The target was a DUF6922 domain-containing protein.

Target sequence: MAMSKHLKATPSRKIPKELAPLFWSYRTDDLDIEKDRRVITEQTINYGTWAQWQWLARTYGKKMVRDTLSQTPKTAIRPGALTLASLIFDIQ

Starting binder sequence: MSLEERADRFLERLRRSMRRGRADVRLLRAAARAYDEVAREVRRLLREARREGRDPRERRRILRELREQQEDYAAIGRQLREMAADLER

A model of the two together, with the target as the first chain:
């Protein structure tokens, strides 16, 4: 790919501290917003507050959140969370 | 019509309203109340399941599933109220 070297050197982005409780089974310092988008999206949708969902939408954009959830098995998302996510992120 | 079906109809009305660009605090709160009602019904079923003379392993499974359902419906209600409160600010 013709991507420049400065994109490879871009520092990884860390999870804001206020989201840390969502990632109880992970080492939160090892989570990277760019590399771990699926885990971050799944945990935030499953267990997050409305404010944390708003953070998710600002961070990735509505389209990327929708695409990530569409690629996620429905059994990985709590039924109520999926219902609300379909409303907020226009899934289906 | 079950309580869950009634709650889902409120959510579908909310979805249509949001597609038209019209946030409706009253509809958000009505939907939240409908899902709280479902959660209360699941809690009642949970109390009944605790008193049944079922096989202990099967009873534990049923109790776990009902508790998860109750928590899930309560979470929907809570988040809808949070959305309504945010809109009023």
């Amino acid at each position: 790919m013709a991507m420049s070297k400065h994109l490879k050197a871009t520092p990884s982005r860390k999870i804001p501290k206020e989201l840390a409780p969502l990632f109880w089974s992970y080492r939160t310092d090892d989570l990277d917003i760019e590399k771990d988008r699926r885990v971050i999206t799944e945990q935030t949708i499953n267990y997050g507050t409305w404010a944390q969902w708003q953070w998710l939408a600002r961070t990735y954009g509505k389209k990327m959140v929708r695409d990530t959830l569409s690629q996620t098995p429905k059994t990985a998302i709590r039924p109520g969370a999926l219902t609300l996510a379909s409303l907020i992120f226009d899934i289906q | 019509m079950s309580l869950e079906e009634r709650a889902d109809r409120f959510l579908e009305r909310l979805r249509r309203s949001m597609r038209r660009g019209r946030a409706d605090v009253r509809l958000l709160r009505a939907a939240a109340r409908a899902y709280d009602e479902v959660a209360r019904e699941v809690r009642r079923l949970l109390r009944e399941a605790r008193r049944e003379g079922r096989d202990p392993r099967e009873r534990r499974r049923i109790l776990r599933e009902l508790r998860e359902q109750q928590e899930d419906y309560a979470a929907i209600g809570r988040q809808l109220r949070e959305m309504a409160a945010d809109l009023e600010r």

All structures, and all verdicts on whether a mutation strengthened, weakened or maintained binding, were computed rather than measured.

## Design 1: D72E

The mutation D72E, in helix 3 of the binder, underperformed the starting design in silico by a wide margin. D72 had formed a salt bridge with target R78 and a hydrogen bond to the backbone of target G80. With glutamate, the complex could not be modelled reliably. Since the charge was unchanged, the extra methylene group was the likely difficulty. The starting design remained the parent.

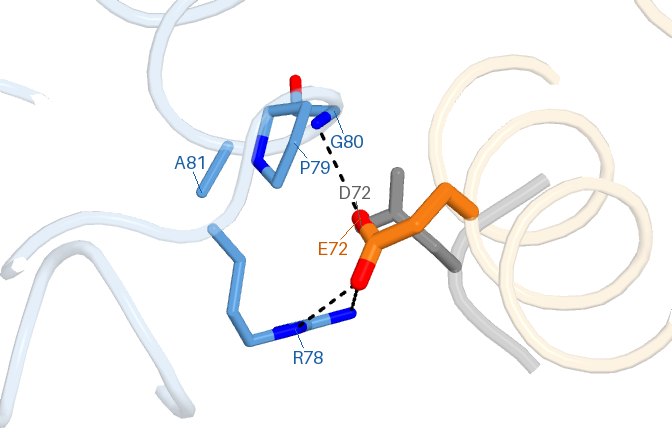
D72E is shown beside target R78, P79, G80 and A81, with the old side chain in gray, the new one in orange and target residues in blue. The close-ups each come from a single predicted structure, whose polar contacts are dashed; the text goes by what most predictions agree on, which may be fewer bonds.

## Design 2: L14K

L14K, in helix 1, greatly underperformed the parent in silico. The leucine had rested against target L87, whereas the lysine design had no dependable predicted binding mode. A charged group was probably a poor partner for this nonpolar side chain, and L14 was retained.

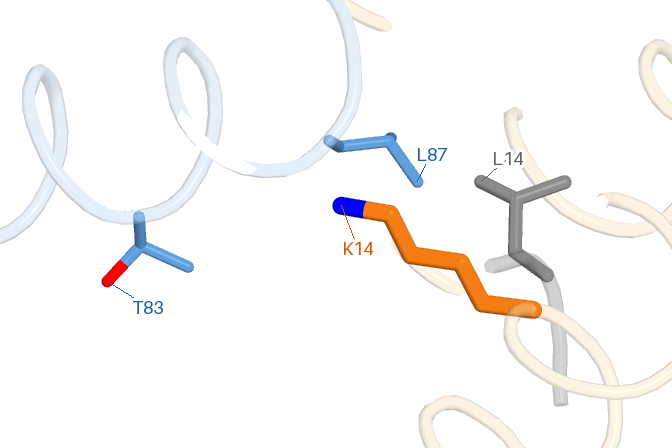
L14K is overlaid on the parent's pose, near target T83 and L87.

## Design 3: A75H

The design carrying A75H in helix 3 far outperformed the parent in silico. Alanine had made no consistent contact with the target. Histidine reached across to hydrogen-bond with the backbone of target N46 and G48 and to pack against Y47. Its ring offers both polar nitrogens and a flat face, which plausibly suited exposed backbone next to an aromatic residue.

Nearby, binder Q79 gained a hydrogen bond to the backbone of target G48. Binder D72 gained one to the backbone of target A81 and exchanged its salt bridge with R78 for packing, while binder I76 and L80 lost contact with target L84. This design became the parent.

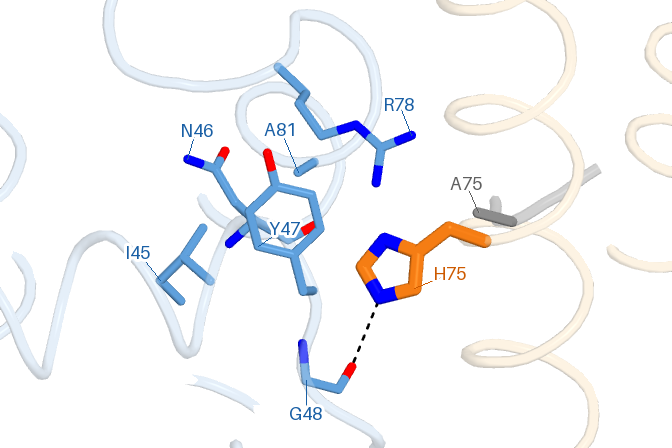
A75H is shown with target I45, N46, Y47, G48, R78 and A81.

## Design 4: D72F

Introduced into the new parent, D72F underperformed severely in silico. The aspartate had lain against target R78 and G80 and hydrogen-bonded to the backbone of G80 and A81. No trustworthy placement of the binder emerged with phenylalanine. Its ring cannot form those bonds, but the similar result with glutamate suggested that limited space was the shared problem. D72 was kept.

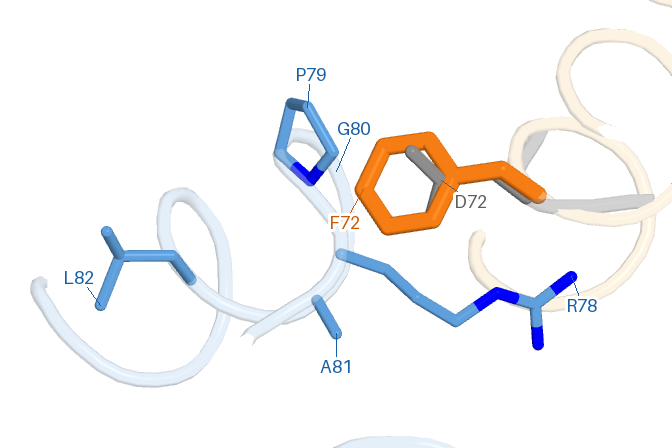
D72F is superimposed on the parent's pose, beside target R78, P79, G80, A81 and L82.

## Design 5: L14D

With L14D in helix 1, the binder underperformed the parent in silico by a large margin. The parent's contact with target L87 gave way to a complex too uncertain to interpret. Charges of both signs had now fared badly here, pointing to a need for hydrophobic character, and the mutation was discarded.

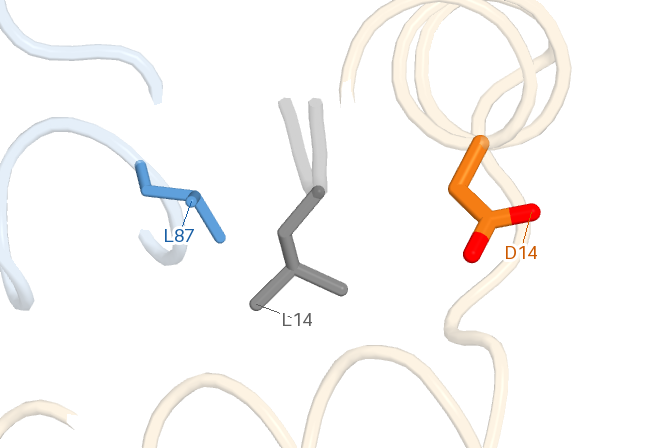
L14D is placed on the parent's pose, next to target L87.

## Design 6: Q79V

Q79V, in helix 3, outperformed the parent in silico. Glutamine had hydrogen-bonded to the backbone of target G48 and W50 and had contacted T49, W50, W53 and L84. Valine kept only the packing against W50 and L84. Elsewhere, binder L80 regained its contact with target L84, binder R15 added a hydrogen bond to the backbone of target S86, and binder D86 added one to target W50.

A compact nonpolar side chain may have let the surrounding residues settle more favorably, despite making fewer contacts itself. The parent now carried A75H and Q79V.

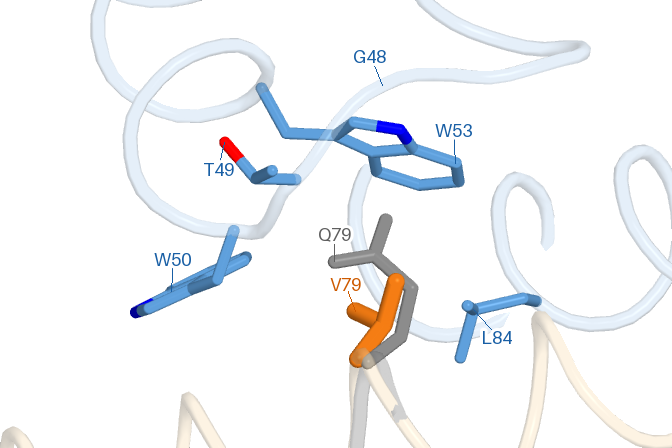
Q79V is shown among target G48, T49, W50, W53 and L84.

## Design 7: V79G

At the same position, V79G strongly underperformed the parent in silico. Where valine had nestled against target W50 and L84, glycine only grazed L84. Binder D72, H75 and I76 found new packing partners, but D72 lost its contact with target R78 and its bond to the A81 backbone, and H75 lost its bond to the backbone of target N46. Removing the side chain probably left a hydrophobic gap and may have loosened the helix. V79 stayed.

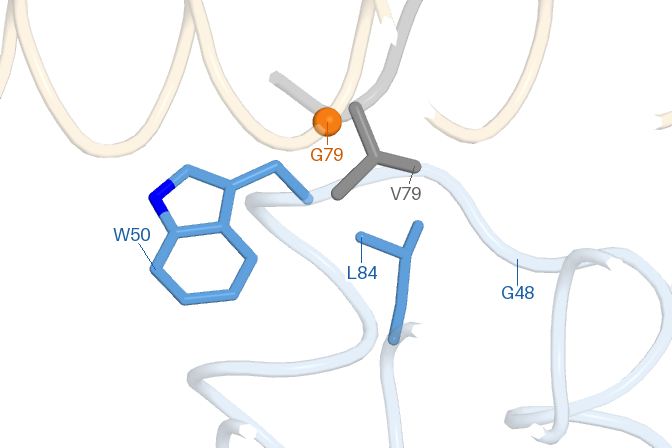
V79G is shown with target G48, W50 and L84.

## Design 8: D72G

The helix 3 mutation D72G roughly matched the parent in silico. Glycine gave up the hydrogen bonds to the backbone of target G80 and A81, making only marginal contact with R78 and P79. Binder R15 also lost its bond to the backbone of target S86. In possible compensation, binder E68 formed a salt bridge with target R78, and binder L11 and Y73 met target L84 and P79, respectively.

Position 72 thus appeared to tolerate losing its side chain far more readily than enlarging it. The parent was unchanged.

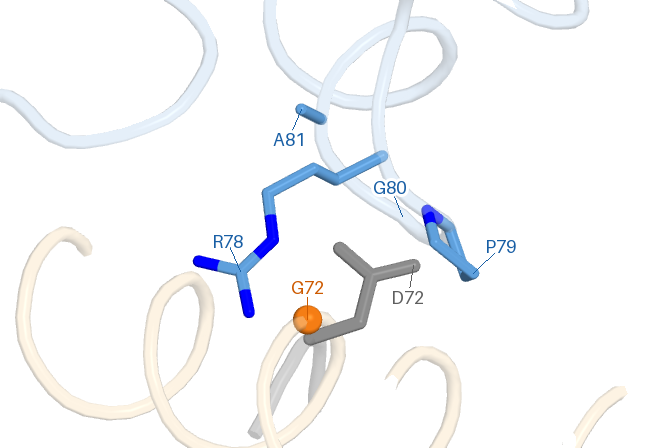
D72G is shown alongside target R78, P79, G80 and A81.

## Design 9: E68F

E68F, earlier in helix 3, performed on a par with the parent in silico. Glutamate had only brushed target R78, while phenylalanine packed against both R78 and P79. The backbone of binder E71 gained a hydrogen bond to target R78, and binder R15 lost its bond to the backbone of target S86. The added packing brought no clear net benefit, and the mutation was not adopted.

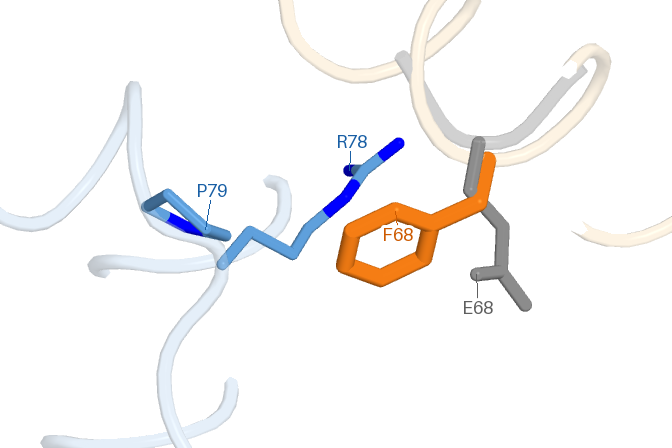
E68F is shown near target R78 and P79.

## Design 10: D86R

Near the end of helix 3, D86R underperformed the parent in silico. Aspartate had hydrogen-bonded to target W50 and Q54 and had also packed against W50. Arginine preserved only the bond to Q54. A carboxylate can accept a hydrogen bond from the tryptophan ring NH, whereas an arginine side chain is a donor, which may account for the decline. D86 was retained.

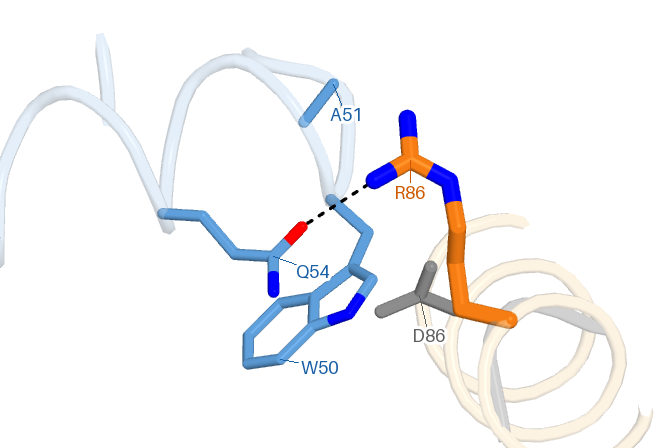
D86R is shown with target W50, A51 and Q54.

## Design 11: V79Y

In silico, the V79Y design underperformed the parent heavily. Tyrosine made the contacts seen earlier with glutamine, bonding to the backbone of target G48 and W50 and packing against T49, W50, W53 and L84. Binder H75 and I76 gained packing too. As with glycine, however, binder D72 lost its contact with target R78 and its bond to A81, and binder H75 lost its bond to target N46.

The bulky ring may have shifted helix 3 at its neighbors' expense. Valine, which seemed the closest fit in size, was kept.

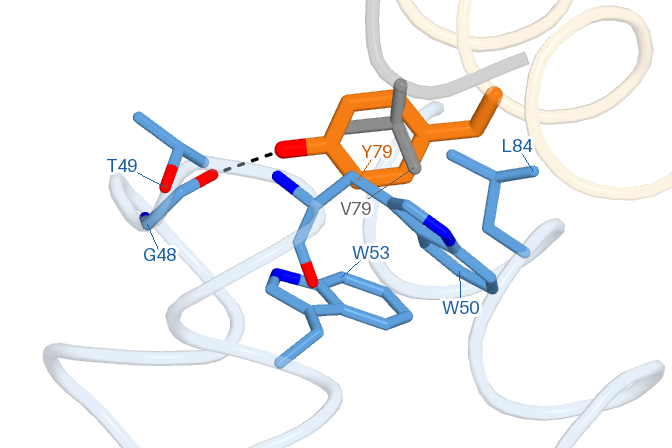
V79Y is shown among target G48, T49, W50, W53 and L84.

## Design 12: E71D

Shortening a helix 3 side chain through E71D left the design about level with the parent in silico. Glutamate had formed a salt bridge with target R78, which aspartate scarcely reached. The bridge apparently contributed little, as is common for ion pairs exposed to water. The mutation was not carried forward.

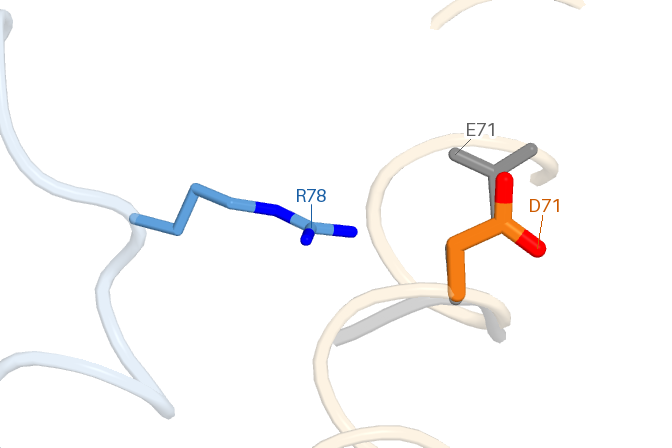
E71D is shown beside target R78.

## Design 13: D86L

The binder with D86L in helix 3 underperformed the parent in silico. Leucine could not reproduce the aspartate's hydrogen bonds to target W50 and Q54, and it made only glancing contact with either. Together with D86R, this suggested that the site favored a hydrogen-bond acceptor, even next to a large aromatic ring. The aspartate stayed.

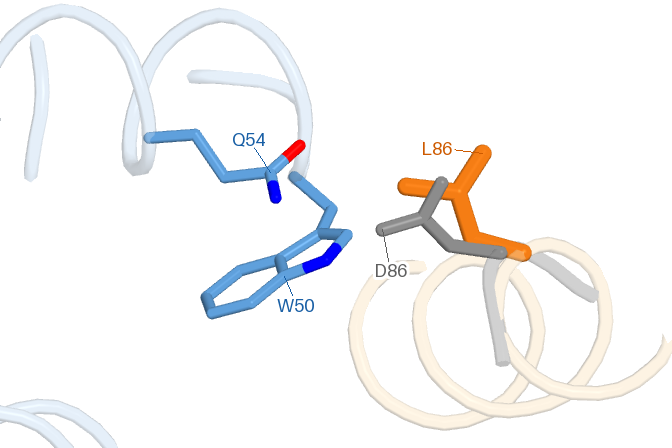
D86L is shown next to target W50 and Q54.

## Design 14: E71I

E71I was comparable to the parent in silico. Isoleucine replaced the salt bridge to target R78 with packing against that residue, while binder E68 and D72 each formed a salt bridge with it. D72 lost its packing on R78 and its bond to the backbone of target A81, and binder H75 lost its bond to target N46. Neighboring acidic residues seemed able to stand in for E71.

These same losses had accompanied V79G and V79Y, so they were unlikely to explain those outcomes alone. The parent was retained.

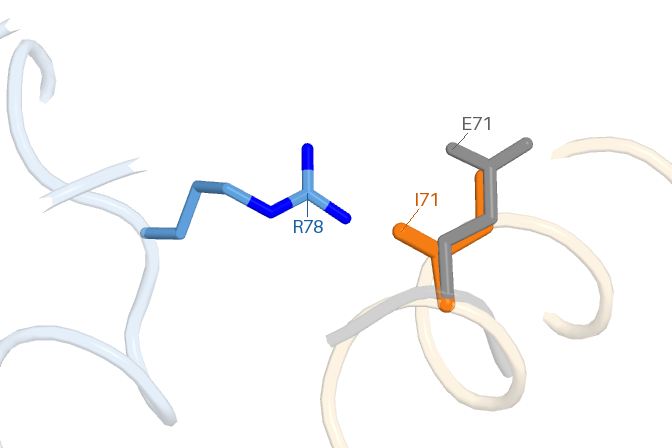
E71I is shown with target R78.

## Design 15: D86E

For D86E, performance in silico was essentially that of the parent. Glutamate maintained the hydrogen bonds to target W50 and Q54, though not the packing against W50, and binder E68 gained a salt bridge with target R78. This supported the inference that a carboxylate bonding to both partners mattered more than its exact reach. The parent kept D86.

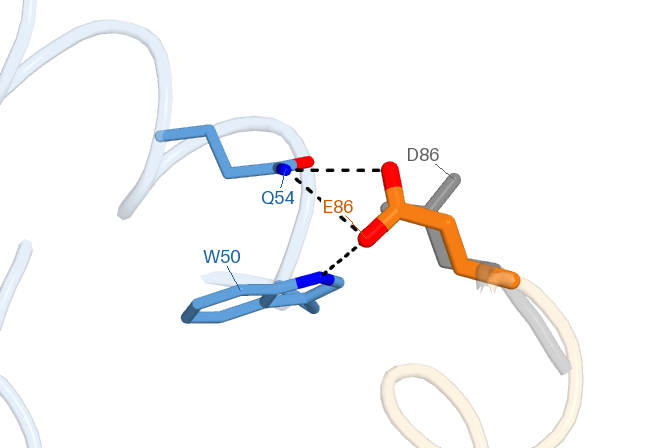
D86E is shown alongside target W50 and Q54.

## Design 16: Y35W

Y35W, in helix 2, outperformed the parent in silico. Neither tyrosine nor tryptophan made sustained contact with the target, so the interface contacts did not explain the gain. An effect of the larger ring on the binder's own fold was possible but not established. The mutation was carried forward.

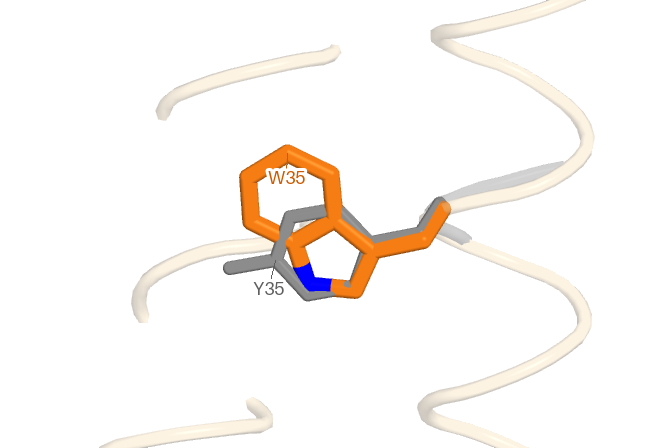
Y35W is shown with no target residue close enough to be drawn.

## Final design and target preferences

The best design combined A75H, Q79V and Y35W, and it far outperformed the starting design in silico.

Final binder sequence: MSLEERADRFLERLRRSMRRGRADVRLLRAAARAWDEVAREVRRLLREARREGRDPRERRRILRELREQQEDYAHIGRVLREMAADLER

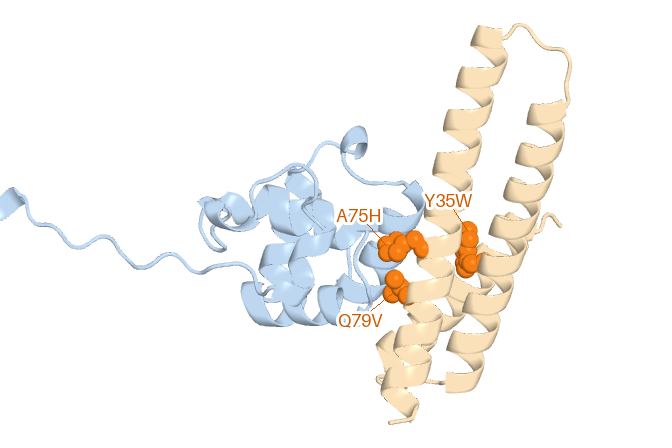
The final complex is shown with the target in pale blue, the binder in pale orange and the side chains introduced by Y35W, A75H and Q79V as orange spheres.

In the confidently modelled final complex, helix 3 carried most of the interface. Binder V79, L80 and M83 covered a hydrophobic surface formed by target W50, L84 and I88. Binder I76 lay against target G80, and binder E82 contacted target T49 and W50, bonding to the latter's backbone. From helix 1, L14, R15 and M18 gathered around target L87, with R15 also hydrogen-bonding to target S86. Of these binder positions, only 14 and 79 were varied.

The predictions favored histidine over alanine at binder position 75, where it engaged target N46, Y47 and G48. They also favored a compact hydrophobic residue at 79, a carboxylate at 86 to bond with target W50 and Q54, and the nonpolar leucine at 14. Position 72 accepted a small residue, either aspartate or glycine, while positions 68 and 71, near target R78, tolerated the mutations tried. Away from the interface, tryptophan was preferred to tyrosine at 35. For predicted binding, the changes to avoid were a charge at 14, a side chain larger than aspartate at 72, glycine or a bulky ring at 79, and loss of the carboxylate at 86.